Biochemist: The target is Holliday junction resolvase, with this sequence: MNTLEFKLNLRPQAHQSFKIGRGGIKYKPKKIVDYQNYLRTLVGEQLPNNFVIIPAGTPIIVEYIEYSYAYLKSTPKKRRVPNMPKVTKPDLQDNLNKAFFDALEGLLYEQDQNIVEIKNMSKFYSDSDYIKVKFVY

The starting minibinder is: DREREERERRERELREQLRTYYRYYRWLLGQYASNTDGKNKERYAKDIVNAARKMVELVRELQELAAQQ

Predicted complex (target, then binder):
Amino acid sequence: MNTLEFKLNLRPQAHQSFKIGRGGIKYKPKKIVDYQNYLRTLVGEQLPNNFVIIPAGTPIIVEYIEYSYAYLKSTPKKRRVPNMPKVTKPDLQDNLNKAFFDALEGLLYEQDQNIVEIKNMSKFYSDSDYIKVKFVY
Amino acid sequence: DREREERERRERELREQLRTYYRYYRWLLGQYASNTDGKNKERYAKDIVNAARKMVELVRELQELAAQQ
Repeated sequence: MNTLEFKLNLRPQAHQSFKIGRGGIKYKPKKIVDYQNYLRTLVGEQLPNNFVIIPAGTPIIVEYIEYSYAYLKSTPKKRRVPNMPKVTKPDLQDNLNKAFFDALEGLLYEQDQNIVEIKNMSKFYSDSDYIKVKFVY
Repeated sequence: DREREERERRERELREQLRTYYRYYRWLLGQYASNTDGKNKERYAKDIVNAARKMVELVRELQELAAQQ
């Protein structure tokens, strides 16, 4: 059993659909491209030098993924409970997860379809922007 | 003064991103050098080029920020 655990200090962003450019050519918005590239850098710098990409066909379990956003300035200090549920956009399942797991394809694992289970996923406010995640394979 | 603090914060953010991309770039060079599989080498080469491009963008942003003074 192998485990990889990361804390990534960046503000979580949701998937953005491709846009249609001149000539009907699809392209990703720059904002999501920059986000996904930076995600790859934060994960990559935490990988060991002898890391080998997880090959296609190897099942991966995500034990947890946490999307933390810094408390809004408007949130009174007395309401700033630990891991305060974030009940606003972006959507957890289809948008945050898609952006995150798509970004790691070709870096951590050969195909995002290697992921067969996500046990816990959450979106909340805390003292800082981050993503925490644990992979088991 | 508030403007100066914001410029200083932005500068710190850009420098931290640049350091992170530089460490990742070096890691990628190591992965590329040690891989014998052509598919993996091609993948790492694309990531190397992308990281290098982003580092150039970050340097340009730092230069533009310094020119605002």

Structural biologist: All the structures and outcomes here are computed predictions, not laboratory measurements.

Biochemist: What does Arg23→Glu in the binder do?

Structural biologist: It ranks worse than the starting design. Arg23, on the binder's first helix, forms a salt bridge with the target's Glu45. The variant cannot be placed reliably, but glutamate would plausibly turn that attraction into repulsion.

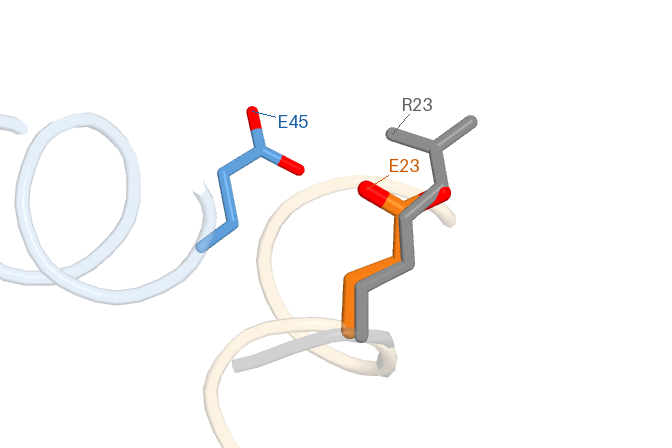
Arg23→Glu near target Glu45, overlaid on the earlier design's pose, with the old side chain gray, the new one orange and target residues blue. These views use one predicted model apiece and draw its polar contacts as dashes; only those that persist from model to model count as bonds in the text.

Biochemist: And Gln17→Glu + Lys39→Gln?

Structural biologist: The modelled interface deteriorates. Originally, Gln17 rests against target Tyr38, while Lys39, on the second helix, grazes target Glu110. Both swaps make the binder more negative, which may suit this acidic neighbor poorly, but the variant's pose is too uncertain to tell.

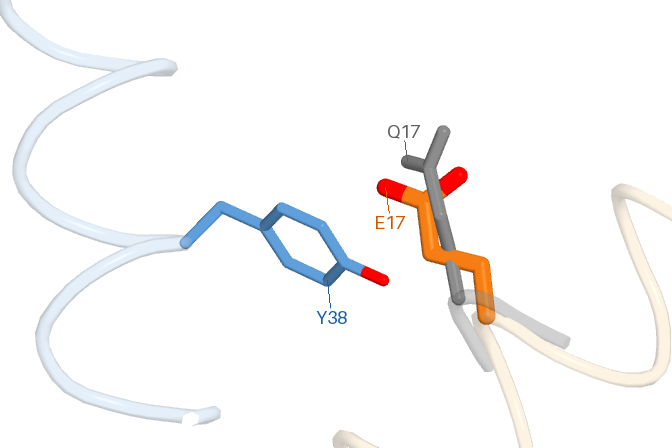
Gln17→Glu beside target Tyr38.

Biochemist: How does Tyr24→Phe + Arg43→Tyr fare?

Structural biologist: Computed binding goes up, and this becomes the working design. Phe24 keeps the tyrosine's contacts with target Arg40, Thr41 and Gly44 and adds Leu107. On the second helix, Tyr43 retains target Ile53 and Gly106 and reaches Glu110, which now forms a salt bridge with binder Lys39. Less polar side chains may suit this partly hydrophobic patch, though neither swap can claim the gain alone.

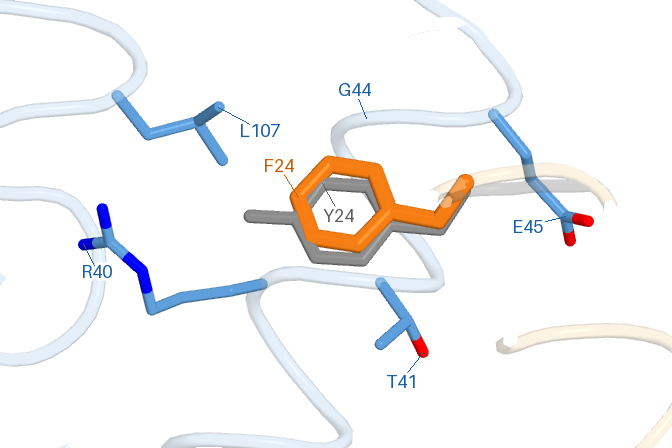
Tyr24→Phe among target Arg40, Thr41, Gly44, Glu45 and Leu107.

Biochemist: What about Thr20→Ser + Asp47→Tyr?

Structural biologist: Predicted affinity is lower. Serine lacks the methyl group of Thr20, which lies against target Tyr38 and Thr41, and tyrosine gives up the charge that pairs Asp47 with target Arg40. Either loss could matter, and no dependable pose emerges to distinguish them.

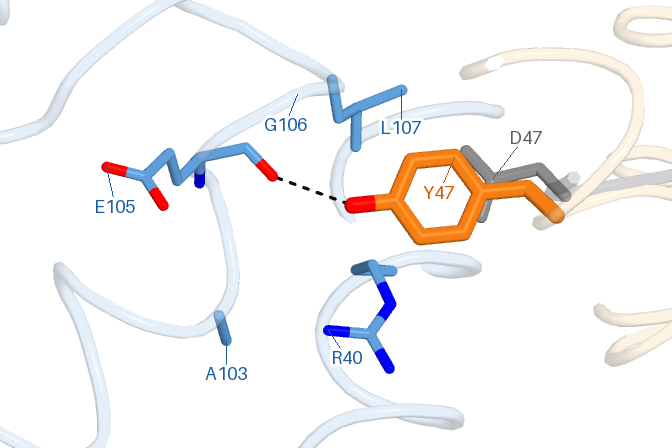
Asp47→Tyr near target Arg40, Gly106 and Leu107.

Biochemist: And Phe24→Gln + Asp47→Leu?

Structural biologist: That ranks far worse. A flexible polar chain replaces the ring lying across target Thr41 and Gly44, and leucine cannot form the salt bridge to target Arg40. The binder's placement is unresolved, so those costs are only inferred.

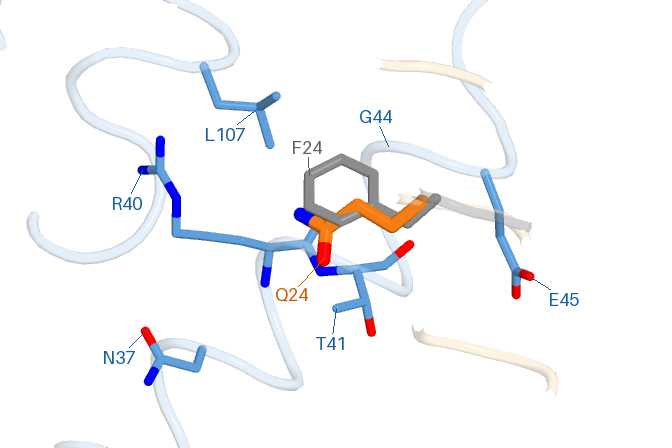
Phe24→Gln, overlaid on the earlier design's pose, near target Arg40, Thr41, Gly44 and Leu107.

Biochemist: What happens with Thr20→His?

Structural biologist: The modelled interface improves, and His20 joins the working design. It keeps target Tyr38, trades Thr41 for Leu42 and Glu45, and hydrogen-bonds to Glu45. Histidine offers both a flat ring and a hydrogen-bond donor, which probably suits a site where nonpolar surface borders a carboxylate.

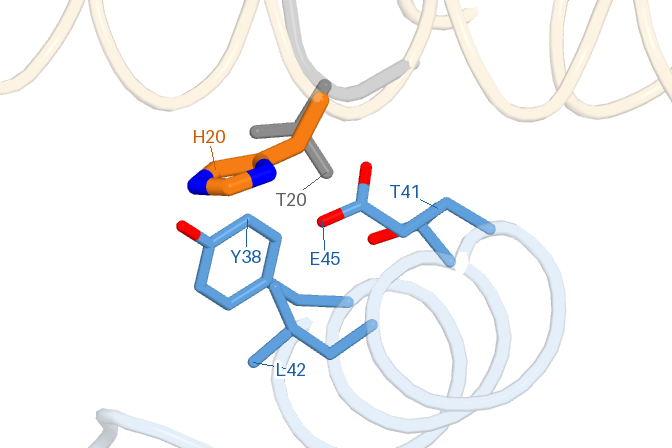
Thr20→His among target Tyr38, Thr41, Leu42 and Glu45.

Biochemist: How about Tyr21→Lys + Lys39→Ile?

Structural biologist: Computed binding drops sharply. Tyr21 touches target Tyr38 and Thr41 and hydrogen-bonds to the Tyr38 backbone, whereas lysine engages only Thr41, albeit with a hydrogen bond. Ile39 loses the salt bridge to target Glu110 and finds no lasting replacement. The variant does not separate these changes.

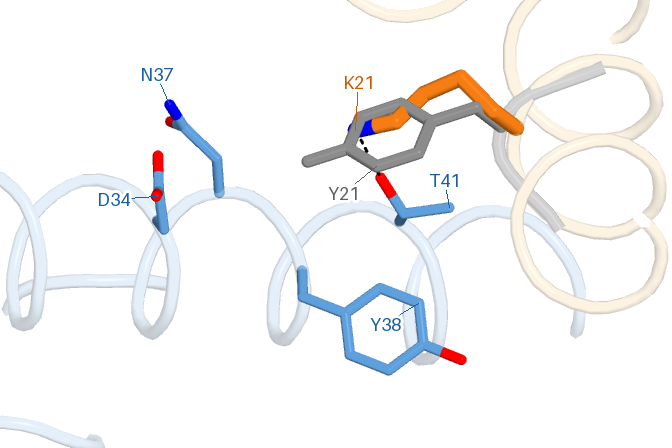
Tyr21→Lys near target Asn37, Tyr38 and Thr41.

Biochemist: What comes of Tyr21→Phe + Arg23→Met + Lys54→Glu?

Structural biologist: The combination is predicted to destabilize the complex. Phe21 keeps its ring contacts and adds target Asn37, but loses the backbone hydrogen bond. Met23 settles against target Glu45, which Arg23 now only brushes. On the second helix, Glu54 hydrogen-bonds to target Asn37 but faces Asp34, the lysine's salt-bridge partner, with like charge, a possible penalty. Binder Trp27 also loses its hydrogen bond to the target's Pro48 backbone, and binder Glu57 its salt bridge to Lys30.

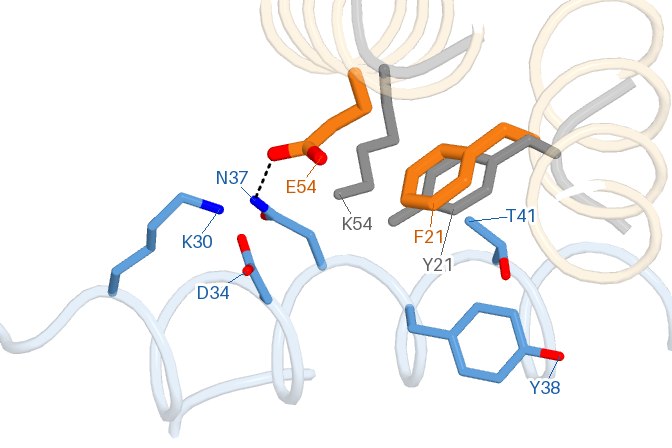
Tyr21→Phe and Lys54→Glu with target Lys30, Asp34, Asn37, Tyr38 and Thr41.

Biochemist: And Phe24→Tyr + Gln31→Val?

Structural biologist: Predicted affinity is much lower. Tyr24 touches the same target residues as phenylalanine. Gln31, further along the first helix, hydrogen-bonds to the backbone of target Phe51, while valine only skims Asn49 and Phe51. The missing bond is a plausible cause, though the restored hydroxyl at 24 could also contribute.

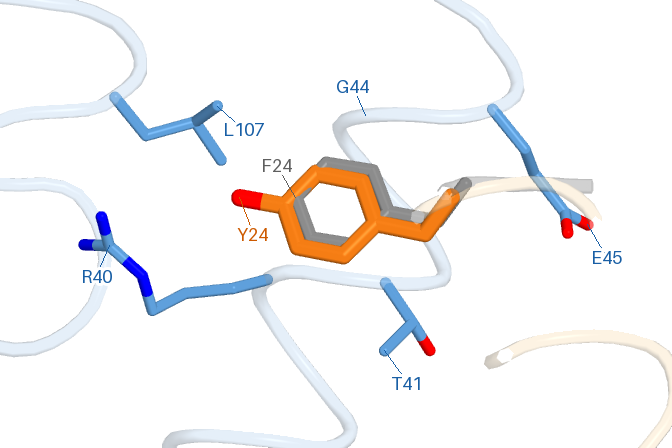
Phe24→Tyr among target Arg40, Thr41, Gly44 and Leu107.

Biochemist: What does Tyr21→Val do alone?

Structural biologist: The ranking is essentially unchanged, so the working design keeps tyrosine. Valine holds target Thr41 but gives up Tyr38 and its backbone hydrogen bond. Elsewhere, binder Trp27 gains contact with target Phe51, and binder Lys54 loses its salt bridge to Asp34. The ring at 21 appears dispensable.

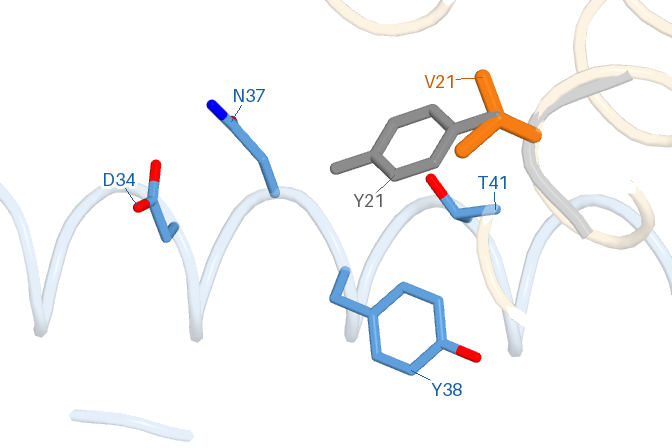
Tyr21→Val beside target Asn37, Tyr38 and Thr41.

Biochemist: And Phe24→Trp?

Structural biologist: The modelled interface deteriorates badly. Tryptophan meets the same target residues, but binder Trp27 and Gln31 lose their hydrogen bonds to the backbones of target Pro48 and Phe51. The larger ring may push this stretch of helix out of position against the target's loop.

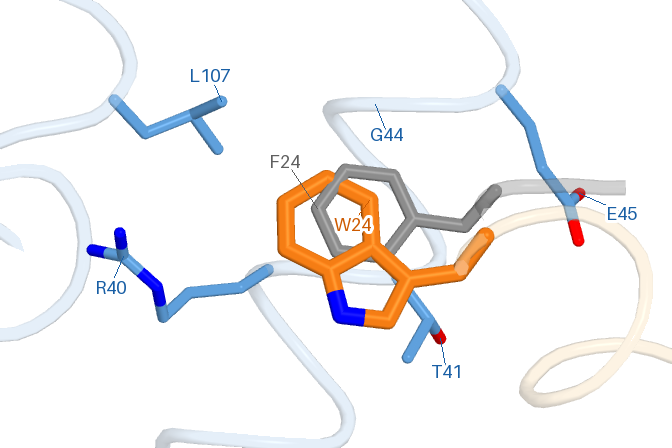
Phe24→Trp with target Arg40, Thr41, Gly44 and Leu107.

Biochemist: How does Glu16→Trp + Tyr43→Thr turn out?

Structural biologist: It ranks far worse, with no trustworthy pose. Glu16 only just reaches target Tyr38, while Tyr43 spans target Ile53, Gly106 and Glu110. Threonine is probably too short to cover that surface, but added bulk at 16 might also interfere.

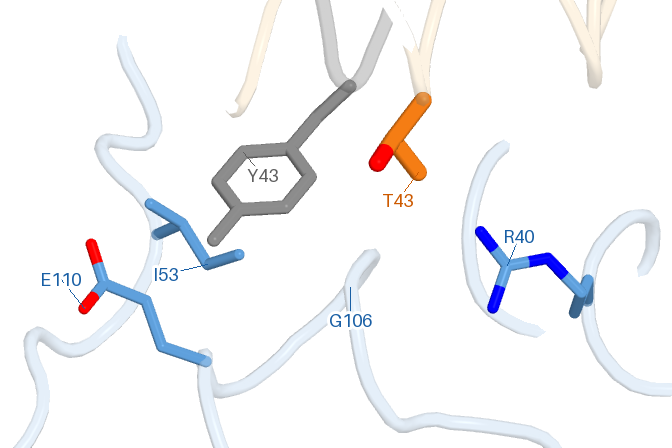
Tyr43→Thr near target Arg40, Ile53, Gly106 and Glu110.

Biochemist: What about Gln17→Lys + Asn35→Ser + Lys54→Met?

Structural biologist: Together they are predicted to stabilize the complex, and all enter the working design. Lys17 rests on target Tyr38 as glutamine did, and position 35, in the binder's loop, makes no persistent contact either way. Met54 sacrifices the salt bridge with target Asp34 but removes a positive charge near target Lys30. That relief might help, although the contacts single out no cause.

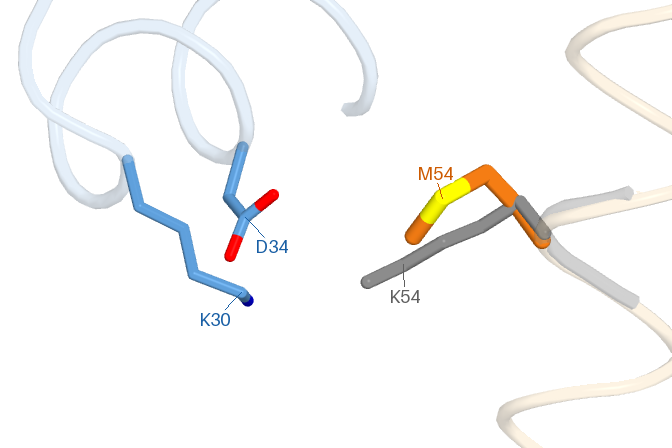
Lys54→Met near target Lys30 and Asp34.

Biochemist: And Glu16→Asp + Arg23→Tyr + Gln31→Tyr?

Structural biologist: Computed binding falls steeply, and the pose becomes uncertain. Glu16 and Arg23 have only glancing contacts, with target Tyr38 and Glu45 respectively. Gln31 supplies the hydrogen bond to the target's Phe51 backbone, so suspicion falls there again, without proof.

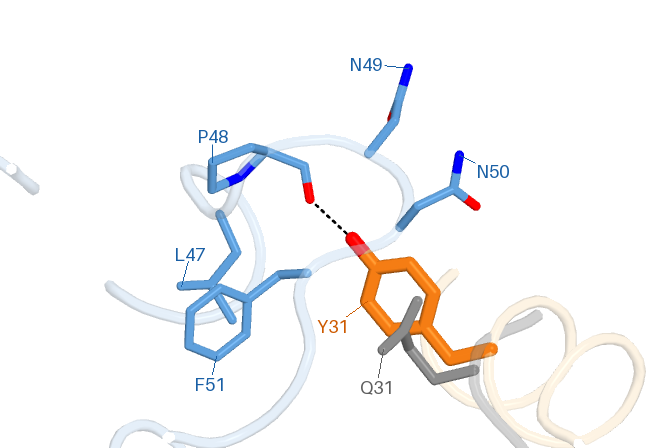
Gln31→Tyr beside the target loop from Leu47 to Phe51.

Biochemist: What does Lys39→Gly do?

Structural biologist: Predicted affinity stays about level, and the working design retains lysine. The salt bridge to target Glu110 disappears with nothing in its place, so it seems to contribute little. That hints that Lys21 was the greater problem in Tyr21→Lys + Lys39→Ile, though isoleucine need not behave like glycine.

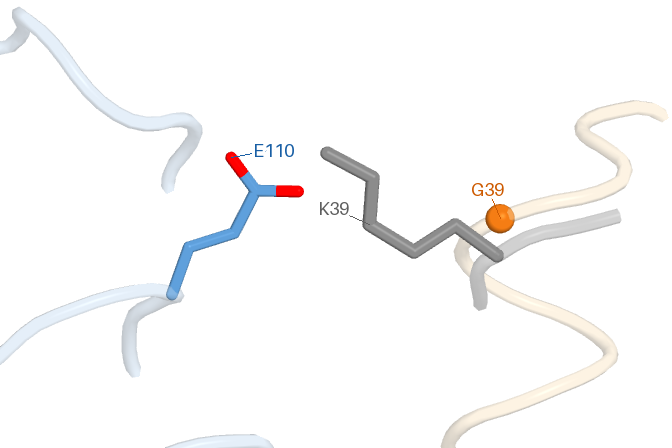
Lys39→Gly near target Glu110.

Biochemist: And Tyr21→Val + Thr36→Ser?

Structural biologist: This pair ranks better and is carried forward. Valine keeps target Thr41 while shedding Asn37, Tyr38 and the backbone hydrogen bond, and binder Met54 now contacts Asn37. Loop position 36 has no stable target contact before or after. Since Val21 alone was neutral earlier, the gain could reflect Ser36 or the swaps adopted since; the contacts leave it unexplained.

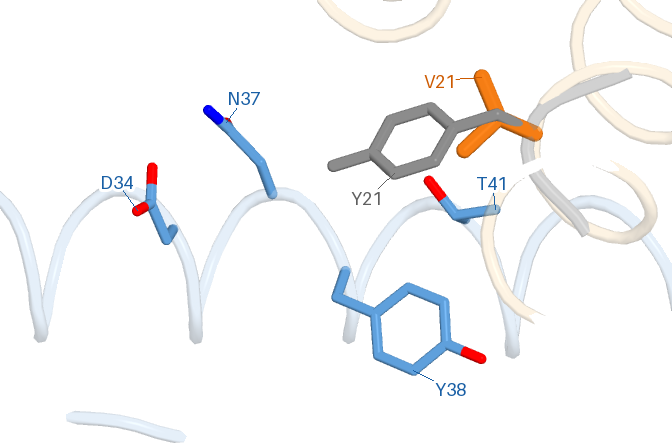
Tyr21→Val with target Asp34, Asn37, Tyr38 and Thr41.

Biochemist: How does Phe24→His fare?

Structural biologist: It is predicted to destabilize the complex severely. Histidine retains target Thr41 and Gly44 but loses Arg40 and Leu107, and binder Trp27 loses a hydrogen bond to the target's Leu47 backbone. With tryptophan also faring badly, this site seems to favor both the size and the nonpolar character of a phenyl ring.

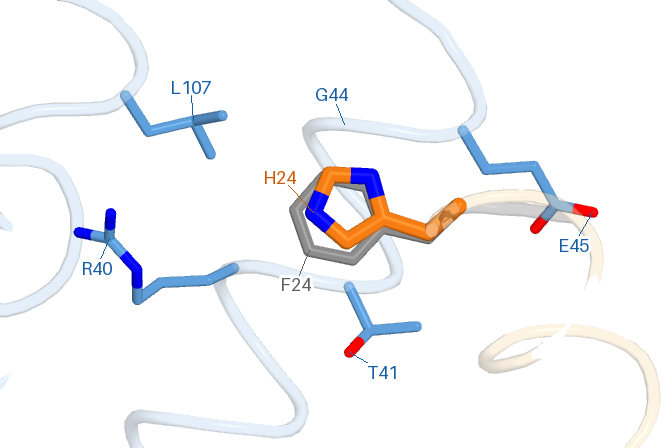
Phe24→His among target Arg40, Thr41, Gly44 and Leu107.

Biochemist: And Asp47→Trp?

Structural biologist: Computed binding goes up, making this the working design. In place of the salt bridge, the indole lies against target Arg40, Gly106 and Leu107 and hydrogen-bonds to the Gly106 backbone. Binder Phe24 lets go of Arg40, Trp27 shifts its hydrogen bonding from the target's Leu47 and Pro48 backbones to Asn49, and Gln31 bonds to the Asn50 backbone. Binder Arg10 also nears the like-charged target Lys30.

Broad packing plus a hydrogen bond probably outweighs the lost charge pair. Tyrosine and leucine here appeared in variants that ranked worse, but each came with another swap, so whether only tryptophan fits remains open.

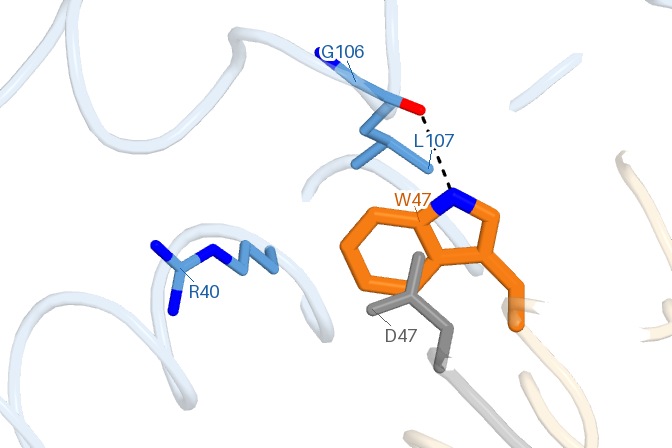
Asp47→Trp with target Arg40, Gly106 and Leu107.

Biochemist: Which design is best overall?

Structural biologist: That last variant, which ranks far above the start and has a confidently predicted interface. Its sequence is: DREREERERRERELREKLRHVYRFYRWLLGQYASSSDGKNKEYYAKWIVNAARMMVELVRELQELAAQQ

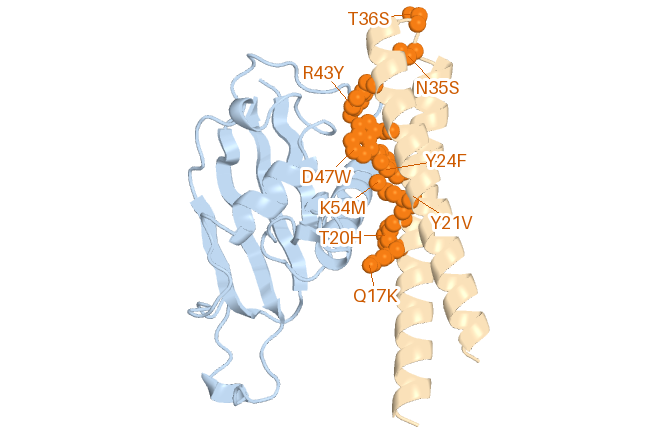
The final complex, with the target pale blue, the binder pale orange and side chains that differ from the start as orange spheres.

Biochemist: So what does this target want from a binder?

Structural biologist: The predictions favor well-fitted rings supported by hydrogen bonds. On the binder's first helix, that means histidine at 20 for target Tyr38, Leu42 and Glu45, and phenylalanine at 24 over Thr41 and Gly44. Trp27 and Gln31 hold the target loop from Leu47 to Phe51, although Trp27 was never varied and Gln31 only alongside other swaps. Lys17 covers target Tyr38, and a small valine suffices at 21.

On the second helix, the predictions favor tryptophan at 47 against target Arg40, Gly106 and Leu107. Tyr43, adopted together with Phe24, covers target Phe51, Val52, Ile53 and Leu107. The salt bridges from binder positions 39, 47 and 54 appear expendable.

They argue against tryptophan or histidine at 24 and glutamate at 23. Less certainly, since these came in combinations, they also disfavor lysine at 21, glutamine at 24, replacing Gln31, shrinking Tyr43 and placing glutamate at 54 opposite the target's Asp34.